# Substitutions in a nanobody designed against LexA

The target was the LexA repressor from Acidobacteriota.

Target sequence: MRLNERQQSIYNKLKEILEKGAPIPTVAELGQMFGITQQAMSKNLKALEKAELIVRDPNKRRSIELVEPPPQAVRIPLLGRIAAGQPLEPVESQRYVEVPANQVPRGQVYALEVQGQSMIEDGILNGDIVIIRRQTMAFNGQTVVAVVNDEATLKRYYHEGDRIRLQPANATLSPIYASPEDAFEIRGVVYALYRRFEEANPSGHATEAEQEATD

Starting nanobody, numbered sequentially along the chain: EVQLVESGGGVVQPGGSLRLSCAASGFTVSINNMYWYRQAAGIERELIASIMFWGAIKYVDSVKGRFTISRDNSENTMYLQMNSLRAEDTGLYYCAKIEEDPDLREWLRSRRLYWGQGTLVTVSS

Modelled complex:
């Protein structure tokens, strides 16, 4: 279905209004914005409905909504676990984390399960899933997956002239330093954190049966 | 496609000099850690020099002061200037980078390196 220039302009204006969170306009108000009658605007809106770009309830005022494509889920490979002092060895299994596509950066990404407490002050807890953007360099302050002398670590990255400081977000732990004498590689930068709170808890996170009974 | 092509090897007398080149395509040299390795007959490849993406340079003791690693970002090429060559420098010289394998599991498995074909350096009187 092709839109004429006016129909395209109306659609673009609706997008602007609705994306700003402004009140949904009536057909008459849209007509006024475009200098046409309510009847003429209604015909244009019918064309937009037929093109599956908007939906509305003709029995309700201010019911225009955009037809947004459903969010696609993408599967990010969950390659294993990052644990301090261990090699970064991906597992053979085909495990994945499904996330909405609009929450994934461009480029290659992978996921790791966090093991340990080194980043708790940045809110990264044991058992969390971190989404990592594949890259081999970082800027100061970024949280990285790094390998130092074959040992993996999750830390904040700082370049300090002749050395790299890998800073834990945990005041009880000391930084790791890497110099040109060390085998140091960045395996990615943390982009996002996923944590599920579905754990059963008699006082807070009740079992599914218990939660459904109280709702 | 990633390619590394070493050149500049040859036969040289002790005390002589050679300049090796590593022409790269399919990736950008200046934003990757880049490495020079060598392999003498019957021995595993050994790292001899590296240049990190932030510019830091490392040499093994046996070549320090004699070899100089550099890169030319406009030509996407890494170099190894070898001076005061010795018989024990004889071997196959490789440039390397971390493999950009589309398989993330293989890429994450330890230090997998992509190698060029190598260029032979022979130091003999």
């Amino acid at each position: 279905m092709r839109l004429n220039e006016r129909q395209q302009s109306i659609y673009n204006k609706l997008k602007e209004i609705l994306e700003k969170g402004a009140p949904i306009p009536t057909v008459a108000e849209l007509g006024q914005m475009f200098g046409i009658t309510q009847q003429a605007m209604s015909k244009n809106l019918k064309a937009l409905e037929k093109a599956e770009l908007i939906v509305r309830d003709p029995n309700k005022r201010r019911s225009i909504e955009l037809v947004e494509p459903p969010p696609q889920a993408v599967r990010i490979p969950l390659l294993g676990r990052i644990a301090a002092g261990q090699p970064l060895e991906p597992v053979e299994s085909q495990r994945y984390v499904e996330v909405p596509a609009n929450q994934v950066p461009r480029g290659q990404v992978y996921a790791l399960e966090v093991q340990g407490q080194s980043m708790i002050e940045d809110g990264i807890l044991n058992g969390d899933i971190v989404i990592i953007r594949r890259q081999t360099m970082a800027f100061n302050g970024q949280t990285v997956v790094a390998v130092v002398n074959d040992e993996a670590t999750l830390k904040r990255y700082y370049h300090e002239g002749d050395r790299i400081r890998l800073q834990p977000a945990n005041a009880t732990l000391s930084p790791i330093y890497a110099s040109p004498e060390d085998a140091f590689e960045i395996r990615g930068v943390v982009y996002a954190l996923y944590r599920r709170f579905e754990e059963a808890n008699p006082s807070g996170h009740a079992t599914e049966a218990e939660q459904e009974a109280t709702d | 496609e990633v390619q590394l092509v070493e050149s500049g090897g040859g036969v040289v007398q002790p005390g002589g000099s050679l300049r090796l080149s590593c022409a790269a395509s399919g990736f950008t040299v200046s934003i990757n850690n880049m490495y020079w390795y060598r392999q003498a007959a019957g021995i595993e490849r050994e790292l001899i020099a590296s240049i990190m993406f932030w510019g830091a340079i490392k040499y093994v003791d046996s070549v320090k002061g004699r070899f100089t690693i550099s890169r030319d970002n406009s030509e996407n090429t890494m170099y190894l200037q070898m001076n005061s060559l010795r018989a024990e420098d004889t071997g196959l010289y490789y440039c390397a980078k971390i493999e950009e394998d589309p398989d993330l599991r293989e890429w994450l498995r330890s230090r997998r390196l992509y190698w060029g074909q190598g260029t032979l350096v022979t130091v003999s009187s």

Nothing was measured in the lab: every structure and every effect came from a computed prediction.

## 1. K58Y

Where K58Y was made, the binder's predicted affinity climbed. In CDR2, the lysine had rested against target P180 and E181 and hydrogen-bonded to the E181 backbone. Tyrosine gave up that bond but kept both neighbours, so a broad ring probably suited this proline-containing loop better than a flexible chain did. The variant became the baseline.

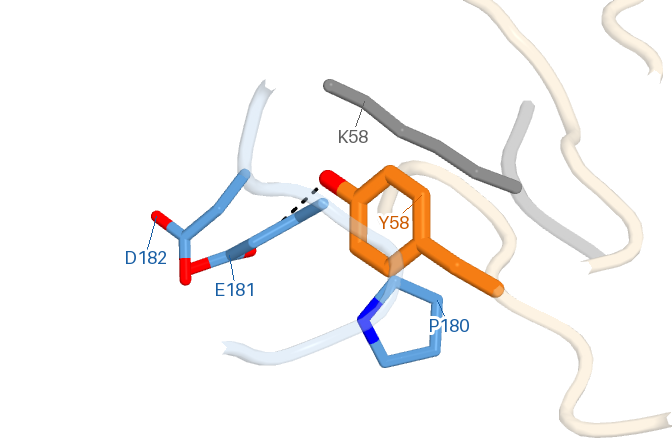
K58Y beside target P180, E181 and D182, with the old side chain gray, the new one orange and target residues blue. In every panel, a dashed line is a polar contact in that particular model; a bond that most other predictions lack is treated as absent in the text.

## 2. D101S/R109F

The D101S/R109F variant was predicted to bind the target better. In CDR3, R109 had reached only target P90, whereas phenylalanine spread across L79, L88, E89 and P90. S101 kept the aspartate's backbone hydrogen bond to target R134, while binder W107 lost its own to target R187. Covering a largely nonpolar patch seemed the likelier source of the gain, though neither substitution was tested alone. Both were carried forward.

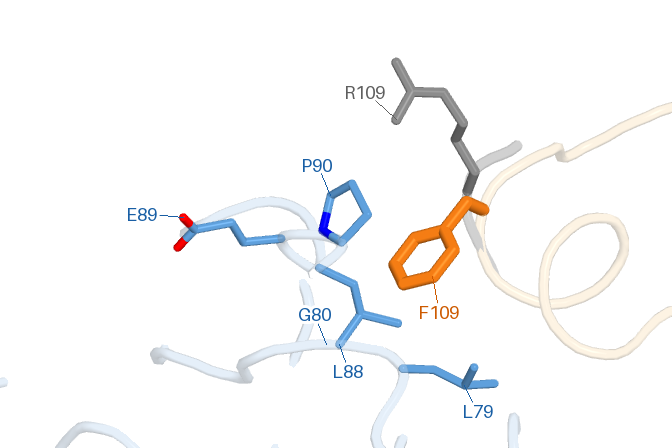
R109F with target L79, G80, L88, E89 and P90.

## 3. R111L

When R111L was put into the binder, modelled affinity for the target held. This CDR3 arginine had formed a salt bridge with target E185; leucine lay against V147 and R187 instead. Binder N33 picked up a hydrogen bond to target E185, so the new contacts may have offset the lost charge pair. The baseline kept R111.

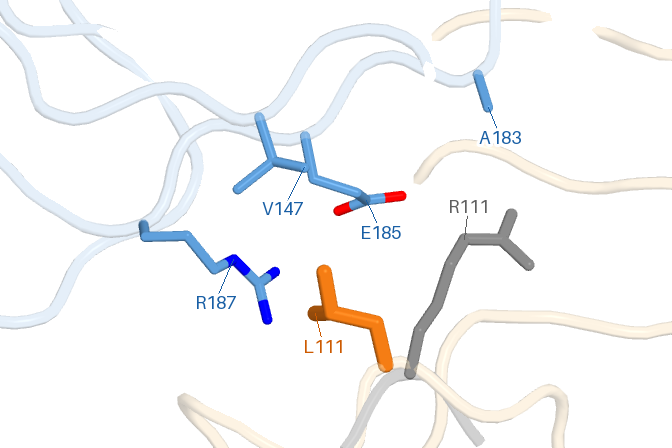
R111L among target V147, A183, E185 and R187.

## 4. R105K/W107R

Introduced into the baseline, R105K/W107R produced a large loss in predicted binding. In CDR3, K105 preserved the hydrogen bond to the target V91 backbone. W107, however, had lain against target R134 and R187, and its replacement brought a positive charge close to R134. Although R107 bonded to target Q108, binder S101 and P102 lost their backbone hydrogen bonds. Repulsion was a plausible cause, and the pair was dropped.

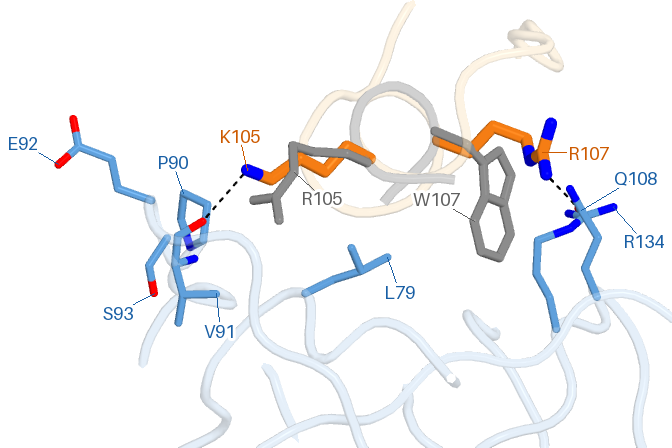
R105K/W107R near target L79, V91, Q108 and R134.

## 5. R105E/R111T

Where R105E/R111T was made, computed affinity fell. E105 lost the bond to the target V91 backbone and only grazed L79. T111 exchanged the salt bridge with target E185 for a hydrogen bond to R187, and binder F53 came away from target F184. With several contacts gone at once, neither substitution could be singled out, and neither was kept.

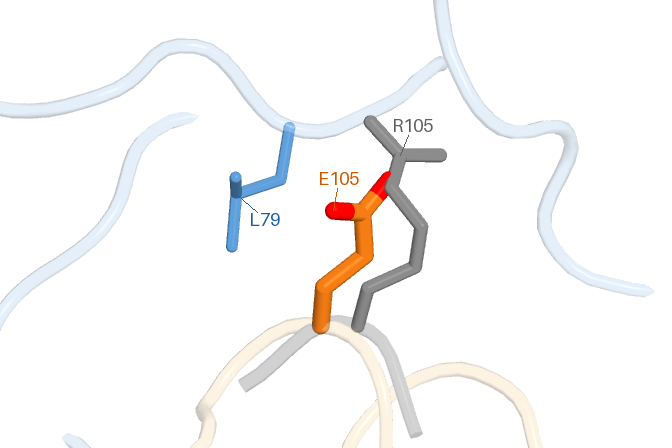
R105E near target L79, with the old binder laid onto the new pose.

## 6. Y58I

The Y58I variant bound the target worse in the prediction. Tyrosine had covered target P180 and E181, while isoleucine only skimmed E181 and D182. Elsewhere, binder I98 left target E185, and binder R111 came near the like charge of target R187. Hydrophobicity alone was apparently not enough at this position, and Y58 stayed.

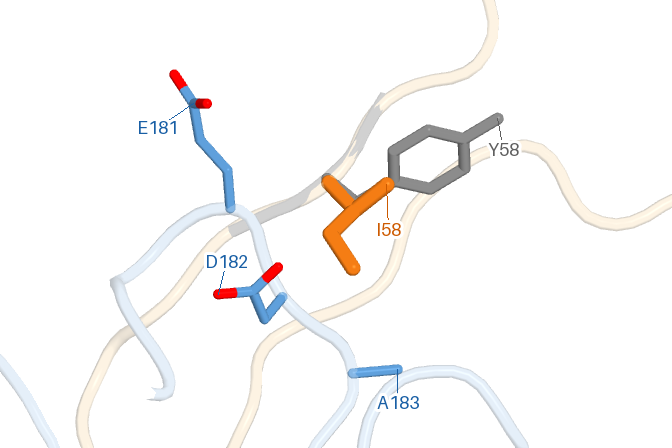
Y58I beside target E181, D182 and A183, with the old binder superposed on the new pose.

## 7. L108R

When L108R went into the binder, expected affinity fell sharply. This CDR3 leucine had nestled among target L79, L88, Y110 and R187. The variant could not be placed reliably, so its contacts were unknown. Presumably a mostly hydrophobic site bordered by an arginine could not accommodate another positive charge. The baseline was unchanged.

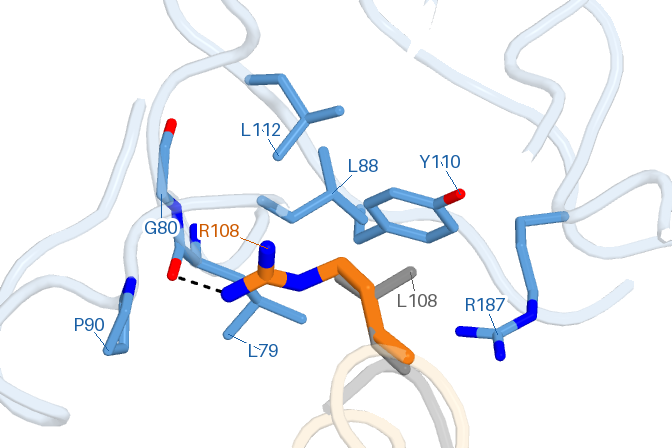
L108R with target L79, L88, Y110 and R187.

## 8. Y58D/P102N

Introduced into the baseline, Y58D/P102N produced a loss in modelled binding. D58 still met target P180 and E181, and N102 in CDR3 retained the backbone hydrogen bond to target Q108, so the contacts did not explain the result. A carboxylate beside target E181, or a loop loosened by losing its proline, might have contributed. Both substitutions were set aside.

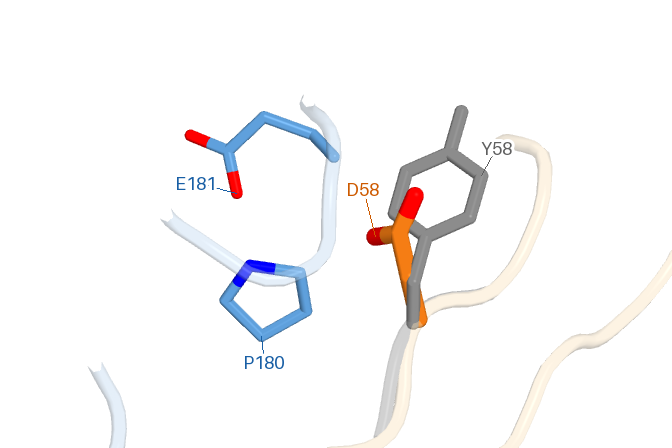
Y58D against target P180 and E181.

## 9. W107D/L108V

With W107D/L108V in place, predicted affinity declined. D107 formed a salt bridge with target R134 but lacked the indole's packing against R134 and R187. The shorter V108 kept target L79 and Y110 and made a backbone hydrogen bond to R187, yet no longer reached L88. Binder S101 also lost its bond to target R134. A complementary charge seemingly could not repay the lost contacts, and the baseline stood.

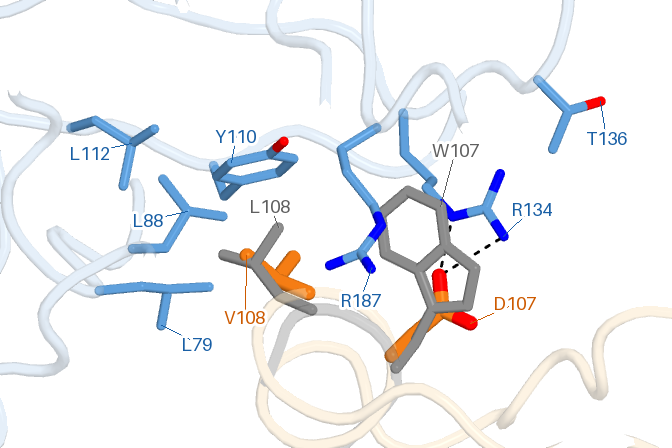
W107D/L108V among target L79, L88, Y110, R134 and R187.

## 10. I57T/R105V

The I57T/R105V variant was computed to bind about as well as the baseline. Position 57 in CDR2 scarcely reached target P180 with either side chain. V105 traded the hydrogen bond to the target V91 backbone for nonpolar contact with L79, suggesting that the bond was replaceable. Neither substitution was adopted.

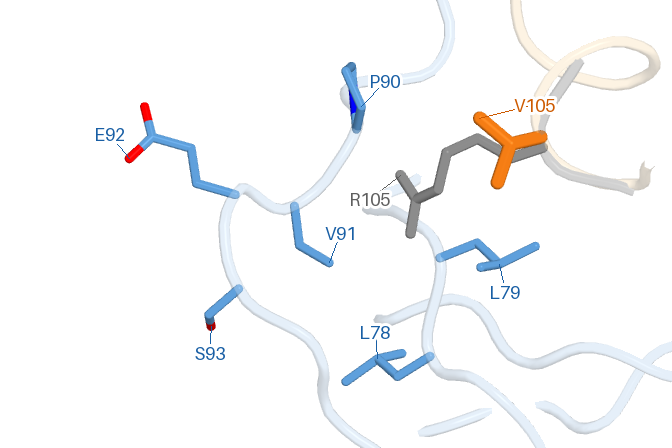
R105V near target L79, P90, V91 and S93.

## 11. W54Y/A56R

When W54Y/A56R was put into CDR2, predicted affinity dropped. Y54 touched the same target residues as the tryptophan: H159, I164 and F184. R56 kept the alanine's contact with target P180 but lost D162. The smaller ring may have filled its site less fully, or arginine may have been too bulky; the pair left this open and was discarded.

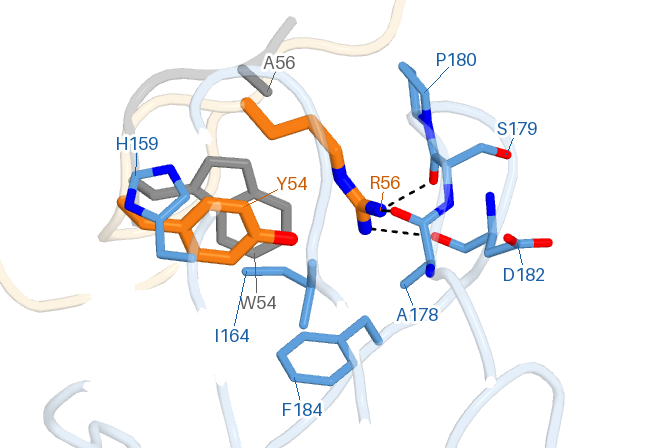
W54Y/A56R with target H159, I164, P180 and F184.

## 12. E100D/L108K

Added to the baseline, E100D/L108K produced a large loss in computed binding. E100 in CDR3 had formed a salt bridge with target R134, and L108 had occupied the site around target L79, L88 and Y110. No trustworthy arrangement emerged for the variant. The resemblance to L108R pointed to the cost of burying a positive charge, though shortening E100 could have added to it. Neither was retained.

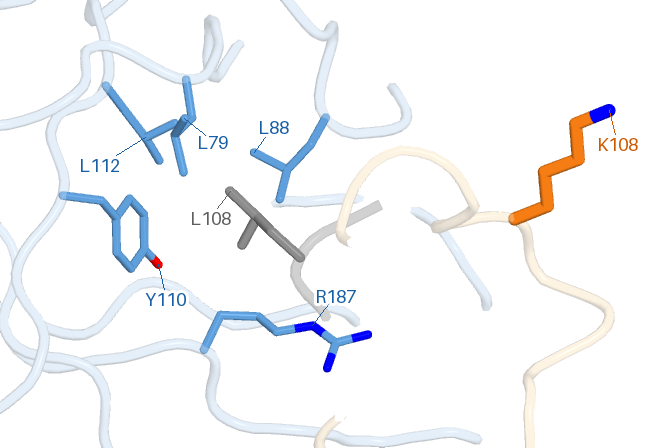
L108K among target L79, L88, Y110 and R187, with the variant laid onto the earlier design's pose.

## 13. E100Q/R105E

Where E100Q/R105E was made, modelled affinity was preserved. Q100 gave up the salt bridge with target R134, and E105 the bond to the target V91 backbone, leaving both with only glancing contacts. Neither interaction therefore looked essential. This also suggested that the loss in step 5 had come from R111T or the combination, rather than R105E alone. The baseline remained as it was.

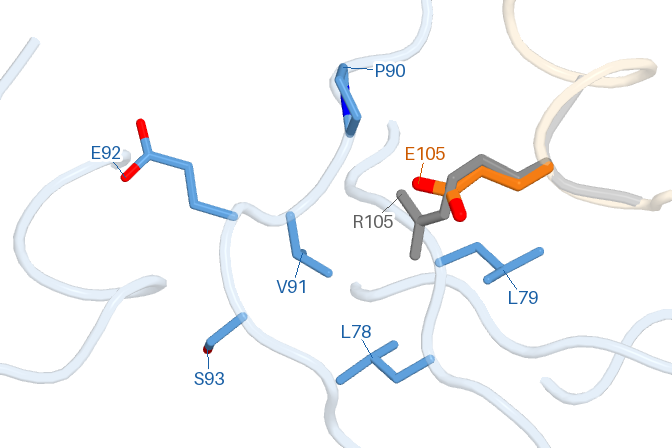
R105E beside target L79, P90, V91 and S93.

## 14. W54H/P102Q

The W54H/P102Q variant was expected to bind the target worse. Histidine hydrogen-bonded to target H159 and still met I164, but lost the tryptophan's contact with F184. Q102 maintained the backbone bond to target Q108. As in step 11, a smaller ring at 54 accompanied a loss, again confounded by a second substitution. The pair was not taken forward.

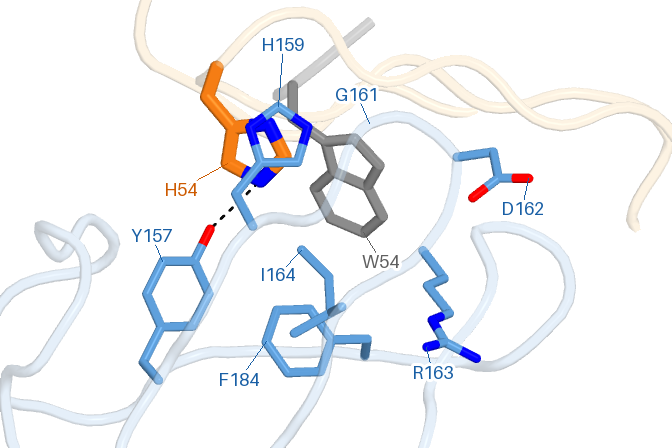
W54H with target Y157, H159, I164 and F184.

## 15. P102G/L104I

When P102G/L104I was put into CDR3, predicted affinity rose. I104 held the leucine's contacts with target Q108, Y110 and R134 and added L79. G102 lost the backbone bond to target Q108, and the backbone bond to target R134 passed from binder S101 to E100. Extra hydrophobic packing may have outweighed the missing bond, although glycine's flexibility could also have mattered. This became the baseline.

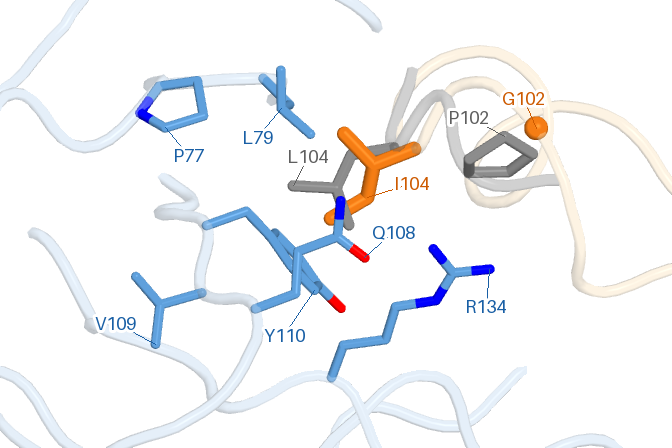
P102G/L104I near target L79, Q108, Y110 and R134.

## 16. I98L/G102P

Introduced into that baseline, I98L/G102P produced a gain in predicted binding. L98 in CDR3 leaned on target E185, as isoleucine had. With proline back at 102, the backbone bond to target Q108 returned, and target R134 again had a salt bridge from binder E100 and a backbone bond from S101. Restored loop geometry was a reasonable explanation, but a better fit of L98 could not be excluded. Both were kept.

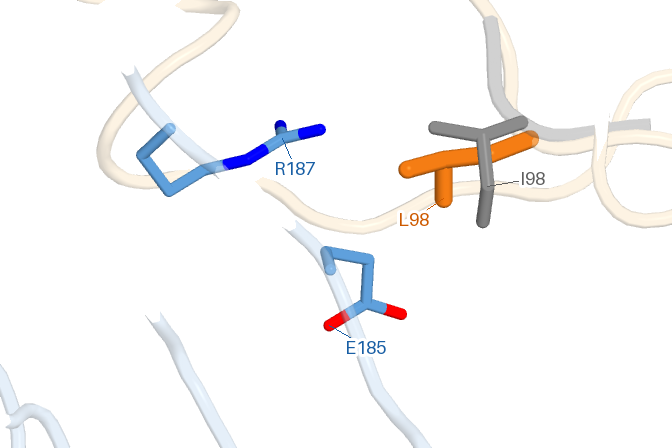
I98L beside target E185 and R187.

## The final design

The best design came from step 16 and differed from the start by K58Y/I98L/D101S/L104I/R109F. It was predicted to bind far better than the starting nanobody, with moderate confidence in the modelled interface.

Final sequence: EVQLVESGGGVVQPGGSLRLSCAASGFTVSINNMYWYRQAAGIERELIASIMFWGAIYYVDSVKGRFTISRDNSENTMYLQMNSLRAEDTGLYYCAKLEESPDIREWLFSRRLYWGQGTLVTVSS

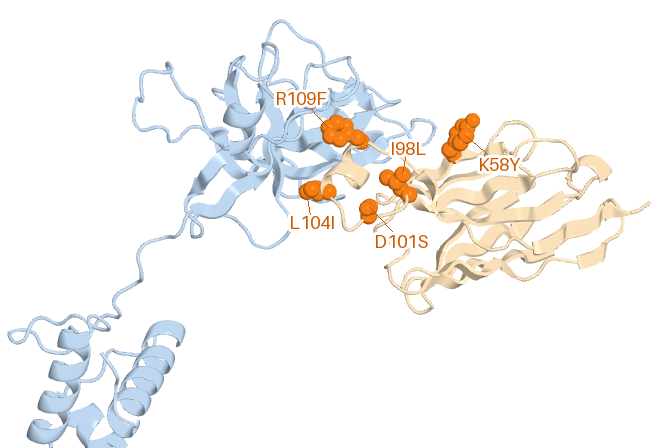
The whole final complex, with the target pale blue, the binder pale orange and side chains that differ from the start as orange spheres.

## What this target wanted from a binder

The predictions favored hydrophobic coverage of the target's L79, L88, P90 and Y110 surface, supplied by binder I104, L108 and F109. They also favored large aromatics: Y58 on target P180 and E181 and, judging from paired substitutions, W54 against target H159, I164 and F184 and W107 against target R134 and R187. Binder S101 and P102 added backbone hydrogen bonds, while L98 and R111 met target E185.

The charged side chains at binder positions 100, 105 and 111 appeared more negotiable, since each could be replaced in at least one variant without a predicted penalty. The predictions argued against shrinking or removing the rings at binder positions 54, 58 and 107, and most strongly against variants carrying a positive charge at 107 or 108.